# Mutating a nanobody against a bacterial uridine kinase

The target was uridine kinase from the Bacillaceae, an enzyme that phosphorylates uridine and cytidine for pyrimidine salvage.

Target sequence: MGEFPLILSIAAISGGGKTTVAKRLAAHLNDGVKIVHYDDYQLTGPSDFGNWAVSSGDNNDWDVSPIVKEINLHIKNREVKYIILDYPFSYLHAQLKDLISISIFIDTPLDIAMARRLIRENYTTVDMIKIDSQIYLDRGRKAYQIMIEKVKPSADIVIDGALSVEAITQKLVNIIRSKSLNER

The binder was a 125-residue nanobody, numbered sequentially rather than by an antibody scheme.

Starting nanobody: QVQLQESGGGLVQAGGSLRLSCAASGRSSSKYDMGWFRQAPGKEREFVATILWGDDRTYYTDSVKGRFTISRDNAKNTVYLQMNSLKPDDTAVYYCAAKNGRFNYRVTPERFEYWGQGTQVTVSS

The site was largely helical. It ran from an aromatic region around the target's Y38, F49 and W62, past R139 and an exposed hydrophobic strip of M128, I131 and I135, to the charged R117, R120 and E121. The nanobody met it with CDR2, CDR3 and some framework residues.

All structures and outcomes here were computed, not measured. Each mutant was built on the best design up to that point, called the working design, and compared with it.

## T108S/R111T

The T108S/R111T mutant was a weaker predicted binder than the starting design. In CDR3, serine kept T108's hydrogen bond to the target's E121 but lost its packing against E121 and Y123. Threonine was too short, and uncharged, to replace R111's salt bridge to E121. Either loss could have been responsible.

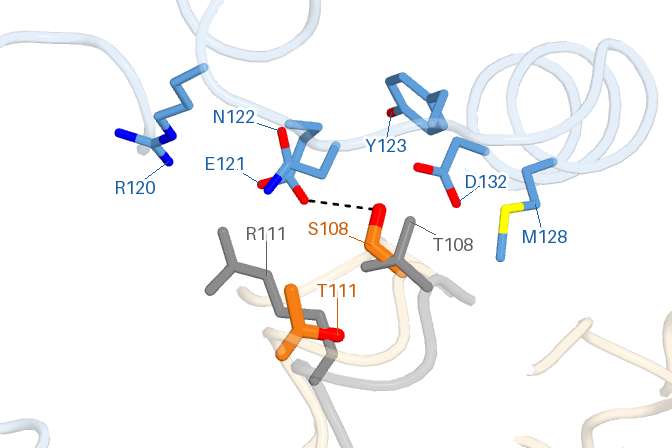
T108S/R111T near the target's E121 and Y123, with old side chains gray, new ones orange and target residues blue. Throughout, dashed lines are the polar contacts of just the one model drawn; the text follows the consensus of the predictions, so the two can differ.

## Y32W/G54N

In the model, Y32W/G54N weakened the interface. Position 32 in CDR1 made no stable contact with either ring. In CDR2, asparagine added packing and a hydrogen bond to the target's D48, which glycine had only grazed, while the binder's R102 let go of Y38. The local contacts did not explain the decline.

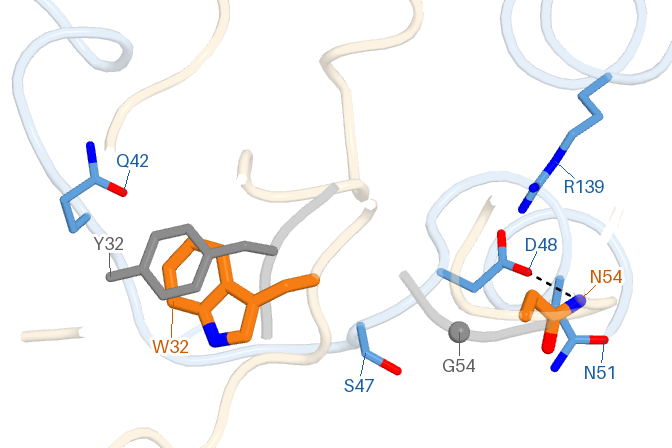
G54N and Y32W with the target's S47, D48 and N51.

## G54K/D55Y

For G54K/D55Y, predicted binding was greatly diminished. The mutations replaced the CDR2 glycine and removed the aspartate that had paired with the target's R139. The complex could not be modelled reliably, so the new side chains' contacts were unknown.

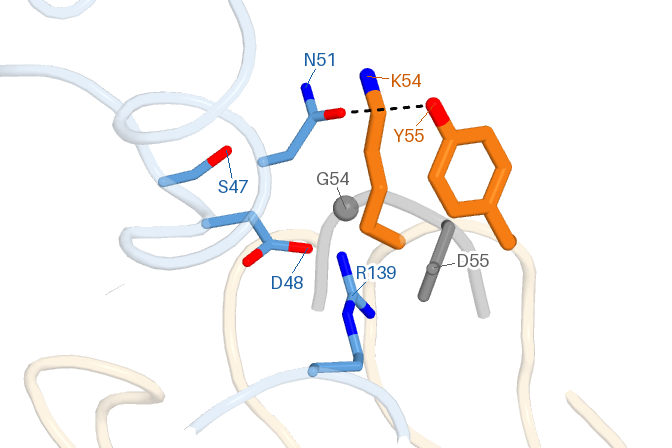
G54K/D55Y with the target's D48, N51 and R139.

## R57K/Y105D

Carrying R57K/Y105D, the binder was predicted to attach about as firmly as before. Lysine in CDR2 only brushed the target's D138, as arginine had. Aspartate in CDR3 gave up the tyrosine's contacts with I135 and G140, suggesting that this ring contributed little in the starting design.

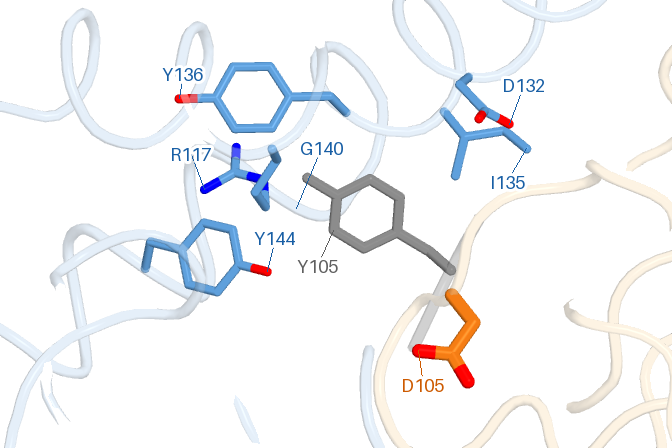
Y105D near the target's I135 and G140.

## W53E/R106Q

W53E/R106Q was expected to improve binding, and it became the working design. W53 had lain against the target's S47, D48 and F49. Glutamate instead hydrogen-bonded to the F49 backbone, despite the like charge of D48 nearby, and its own backbone bonded to R139.

R106 had paired with the target's E121, but at the price of sitting beside R117 and R120. Neutral glutamine stayed against E121 and D132 without that repulsion, a plausible benefit, though the two mutations were not separated. The binder's F103 also gained contact with F89 and M147.

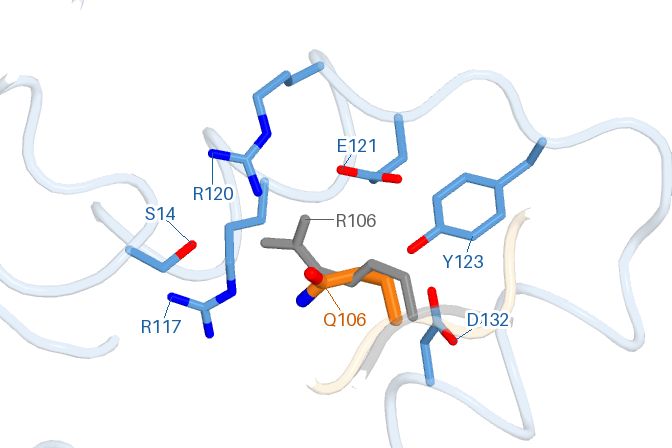
R106Q among the target's R117, R120, E121 and D132.

## S30G/G54H

Set against the new working design, S30G/G54H was a weaker predicted binder. Glycine in CDR1 lost only a glancing contact with the target's S47. Histidine reached D48 and hydrogen-bonded to N51, but the binder's E53 lost its backbone bond to R139. A side chain at 54 may have disturbed the loop.

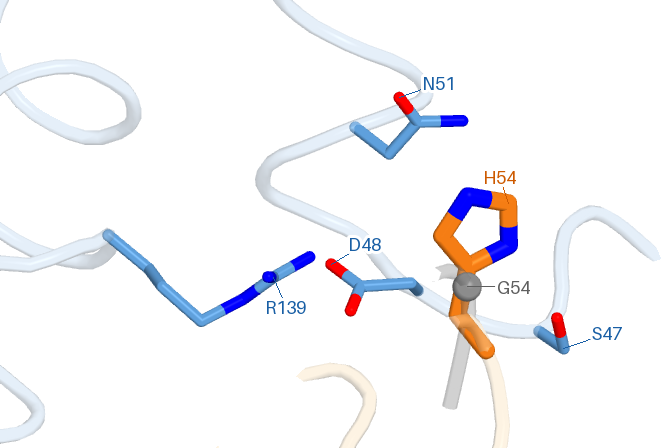
G54H beside the target's D48 and N51.

## E53W/R102V

The model had E53W/R102V leaving the interface about as strong. The restored tryptophan covered the target's P46 to F49 and W62, and kept the backbone bond to R139. Valine retained R102's contacts with F49 and W62 without its hydrogen bond to the L43 backbone. Neither position seemed to require a charge.

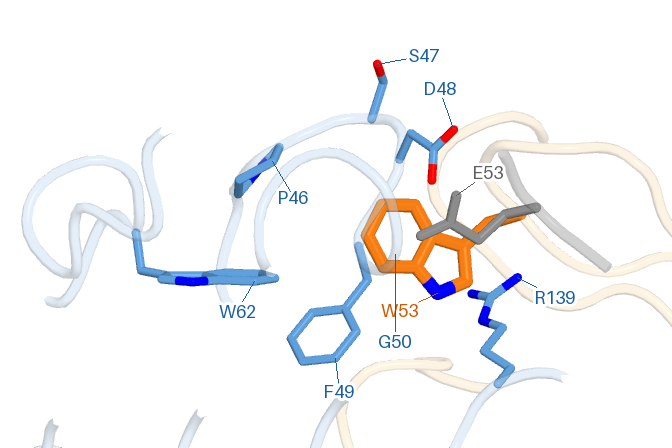
E53W with the target's P46, S47, D48, F49 and W62.

## D33G/Y105L

With D33G/Y105L, predicted binding was preserved. Position 33 in CDR1 had no lasting contact before or after. Leucine still met the target's I135 and G140, but not R139 or Y144, which the tyrosine had reached in the working design. Again, the ring appeared dispensable.

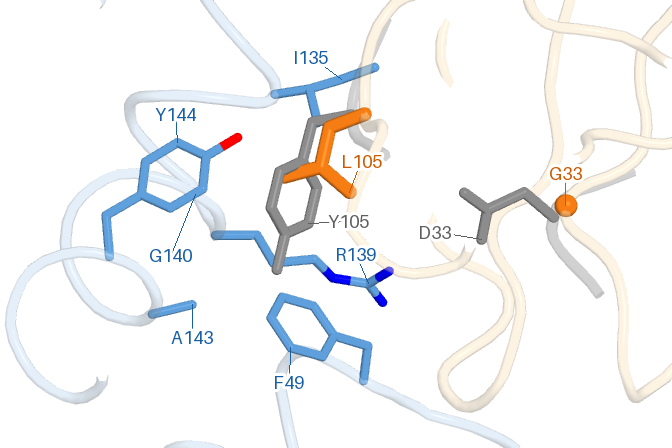
Y105L and D33G with the target's I135, R139, G140 and Y144.

## E53Y/Y114Q

A binder carrying E53Y/Y114Q was predicted to hold about equally well. Tyrosine at 53 leaned on the target's F49 and W62, hydrogen-bonded to the P46 backbone and kept the backbone bond to R139. Glutamine at the end of CDR3 dropped Y114's packing and hydrogen bond with Q42, at no evident net cost.

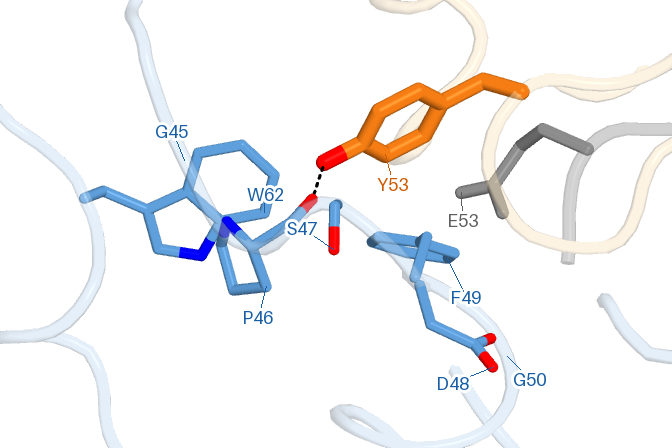
E53Y near the target's P46, F49 and W62.

## L52F/Y59I

L52F/Y59I was expected to weaken binding severely. In CDR2, phenylalanine kept L52's contact with the target's R139 and added I135. Y59 had lain across Q134, I135 and D138, with a hydrogen bond to D138, whereas isoleucine scarcely reached that helix. Losing the ring seemed the likelier cause, although the bulkier F52 could have contributed.

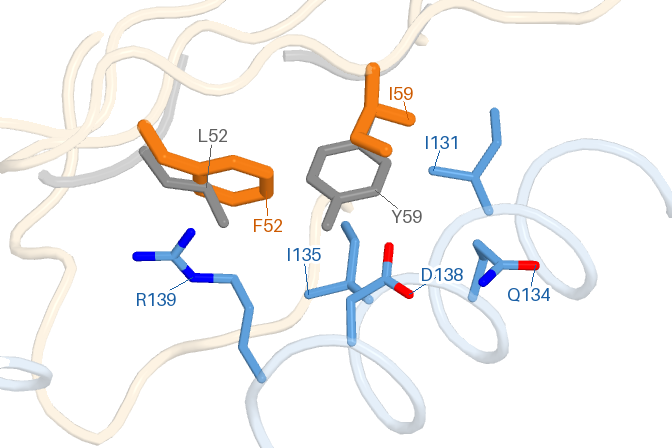
L52F/Y59I along the target's Q134, I135, D138 and R139.

## E53N/Q106Y

The E53N/Q106Y mutant was, by prediction, equivalent to the working design. Asparagine bonded to the backbone of the target's S47 instead of F49, and the backbone link to R139 survived. Tyrosine kept Q106's contacts with E121 and D132, touched R117 and hydrogen-bonded to S14 and R120. There was evidently room for a larger neutral residue.

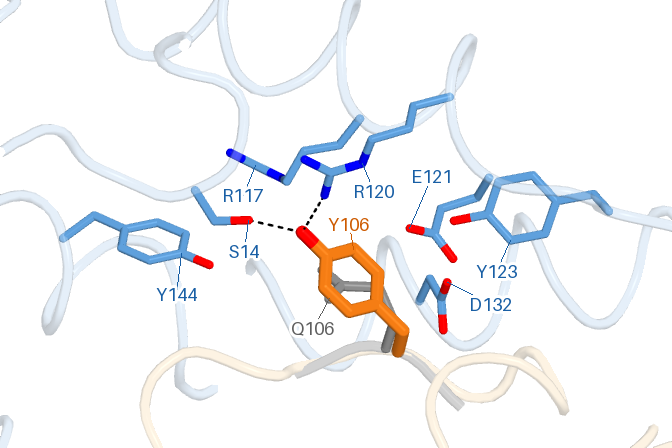
Q106Y among the target's S14, R117, R120, E121 and D132.

## G54Y/D55Y

According to the model, G54Y/D55Y weakened the interface. Y54 settled against the target's G50 and R139, and Y55 traded the R139 salt bridge for a hydrogen bond to N51. The binder's L52 and E53 both lost their hold on R139, suggesting that the new rings rearranged CDR2.

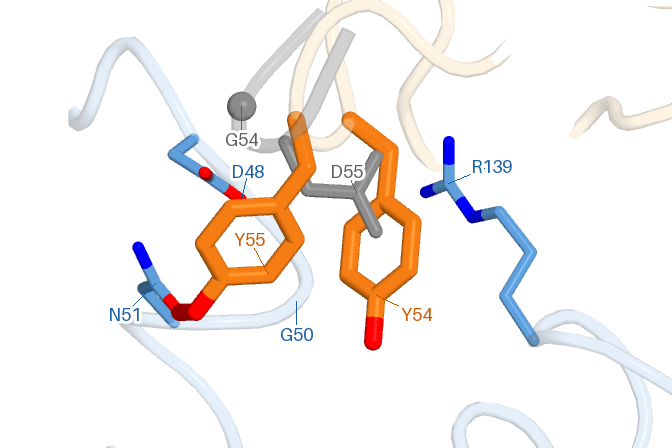
G54Y/D55Y with the target's G50, N51 and R139.

## D55T/Y59W

Predicted binding was maintained in D55T/Y59W. Tryptophan covered the same helix as tyrosine, extended to the target's I131 and hydrogen-bonded to Q134 rather than D138. Threonine lost the salt bridge to R139, but the binder's D33 formed one, perhaps compensating. E53's backbone bond to R139 also disappeared, so that bond was apparently not essential.

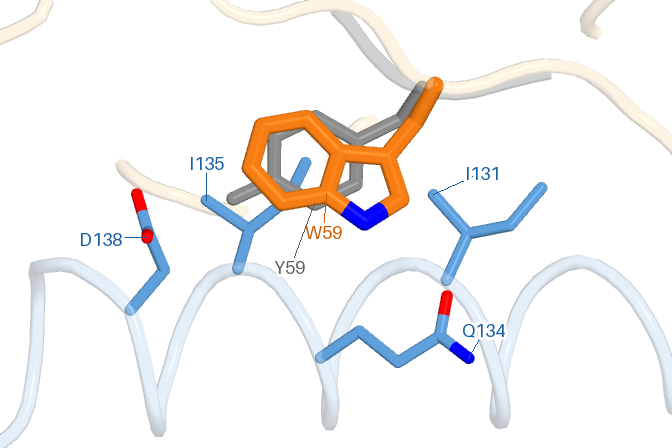
Y59W against the target's I131, Q134, I135 and D138.

## G54F/Y114F

Carrying G54F/Y114F, the binder was predicted to attach less firmly. F54 touched the target's N51, and F114 lost the tyrosine's contacts with Q42. Elsewhere, E53 lost its backbone bond to R139 and F103 left Y144 and M147. Since an earlier mutant had tolerated losing Y114, suspicion fell on position 54.

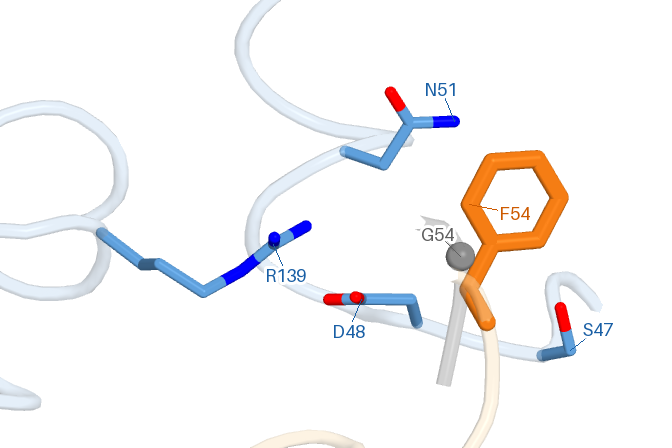
G54F near the target's D48, N51 and R139.

## Y59E/E110A

Y59E/E110A was expected to reduce binding sharply. Glutamate touched the target's I131 and I135 but lost Q134 and the hydrogen bond to D138, putting an acid on a hydrophobic patch near another acid. Alanine in CDR3 removed E110's hydrogen bond to N122. The result again pointed to the ring at 59, without isolating it.

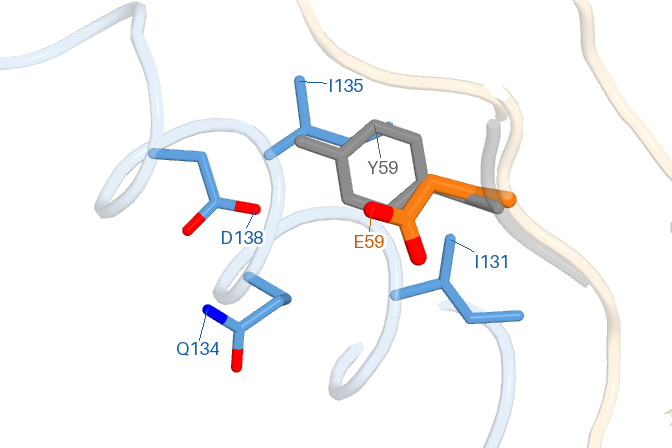
Y59E by the target's I131, I135 and D138.

## R102L/Y105W

The R102L/Y105W mutant was a stronger predicted binder and became the working design. R102 had touched the target's F49 and W62 and bonded to the L43 backbone. Leucine nestled among Y38, W52, W62, P88 and F89, a largely aromatic pocket well suited to a nonpolar side chain.

Tryptophan at 105 kept the target's R139 and G140, exchanging I135 and Y144 for A53. The binder's E53 gained a hydrogen bond to the G50 backbone, while F103 lost F49 and F89. Better filling of the pocket was an attractive explanation, but the credit belonged to the pair.

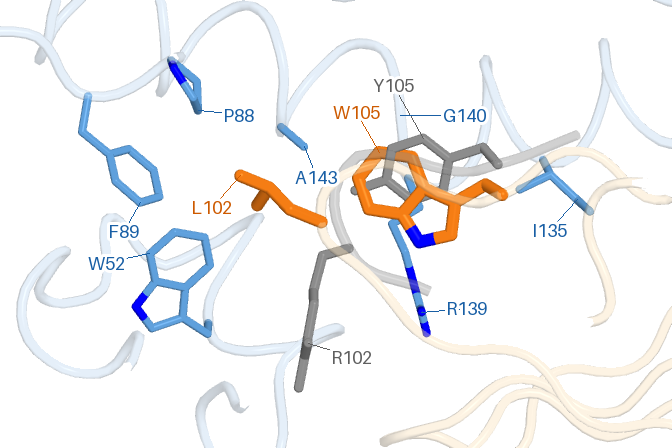
R102L/Y105W with the target's W52, P88, F89, R139 and G140.

## D55S/R57N

In the model, D55S/R57N left the interface about as strong. Serine replaced the salt bridge to the target's R139 with a hydrogen bond. R57, which in this working design had formed a salt bridge and other contacts with D138, gave way to an asparagine with no stable contact. These ion pairs seemed to add little.

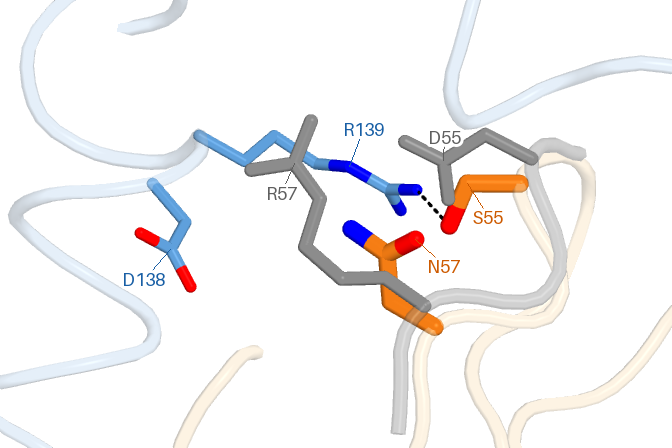
D55S/R57N beside the target's D138 and R139.

## E53K/R111Y

For E53K/R111Y, predicted binding was diminished. Lysine lost the glutamate's hydrogen bonds to the target's F49 and G50 backbone and only skimmed S47 and R139, whose positive charge may have repelled it. Tyrosine hydrogen-bonded to E121 but could not reproduce R111's salt bridge. Either mutation could have been costly.

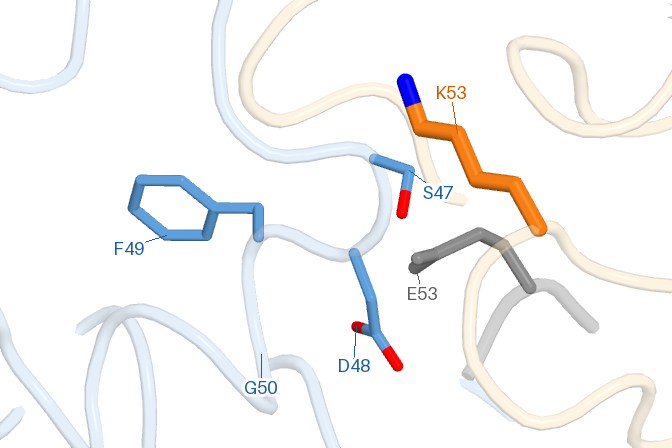
E53K near the target's S47, D48, F49 and G50.

## The final design

The best design carried W53E/R102L/Y105W/R106Q. It was predicted to bind far better than the starting nanobody, with a confidently modelled interface.

Final sequence: QVQLQESGGGLVQAGGSLRLSCAASGRSSSKYDMGWFRQAPGKEREFVATILEGDDRTYYTDSVKGRFTISRDNAKNTVYLQMNSLKPDDTAVYYCAAKNGLFNWQVTPERFEYWGQGTQVTVSS

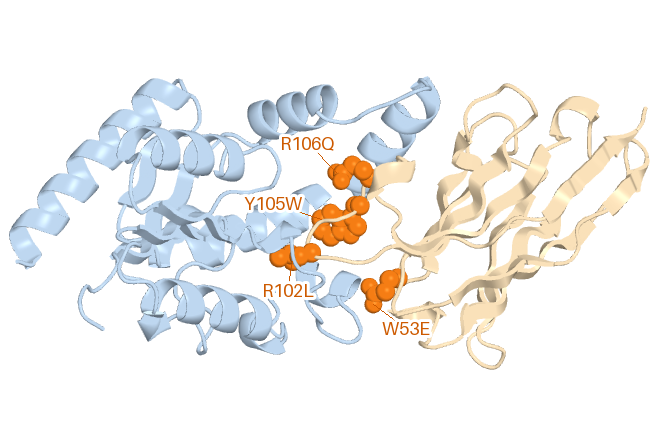
The final complex, with the target pale blue, the binder pale orange and the mutated side chains as orange spheres.

## What the predictions favored

Because mutations came in pairs, the preferences at individual positions remained inferences. The clearest was for a large aromatic at binder position 59, tyrosine or tryptophan, lying along the target's I131 to D138 helix. Mutants with isoleucine or glutamate there fared very poorly. The binder's F47 and V107 covered the neighboring M128 and I131, F103 met A143, Y144 and M147, and T61 and D62 bonded to D127, but none of these was mutated.

In CDR3, the predictions favored leucine at 102 in the target's aromatic pocket together with tryptophan at 105, although 105 had accepted quite different residues earlier. They favored a neutral residue at 106, glutamine or tyrosine, beside the target's R117 and R120. They also supported keeping T108 and R111 on E121, as both mutants lacking that arginine declined.

In CDR2, they favored glycine at 54: every mutant with a side chain there did worse, even when it made new contacts. Position 53 accepted glutamate, asparagine, tyrosine or tryptophan, each engaging the target's loop around S47 and F49, whereas the lysine mutant lost that grip. Position 55 tolerated small polar residues, and R57 was replaceable. The changes to avoid were bulk at 54, loss of the ring at 59 and, more tentatively, positive charge at 53 or 106.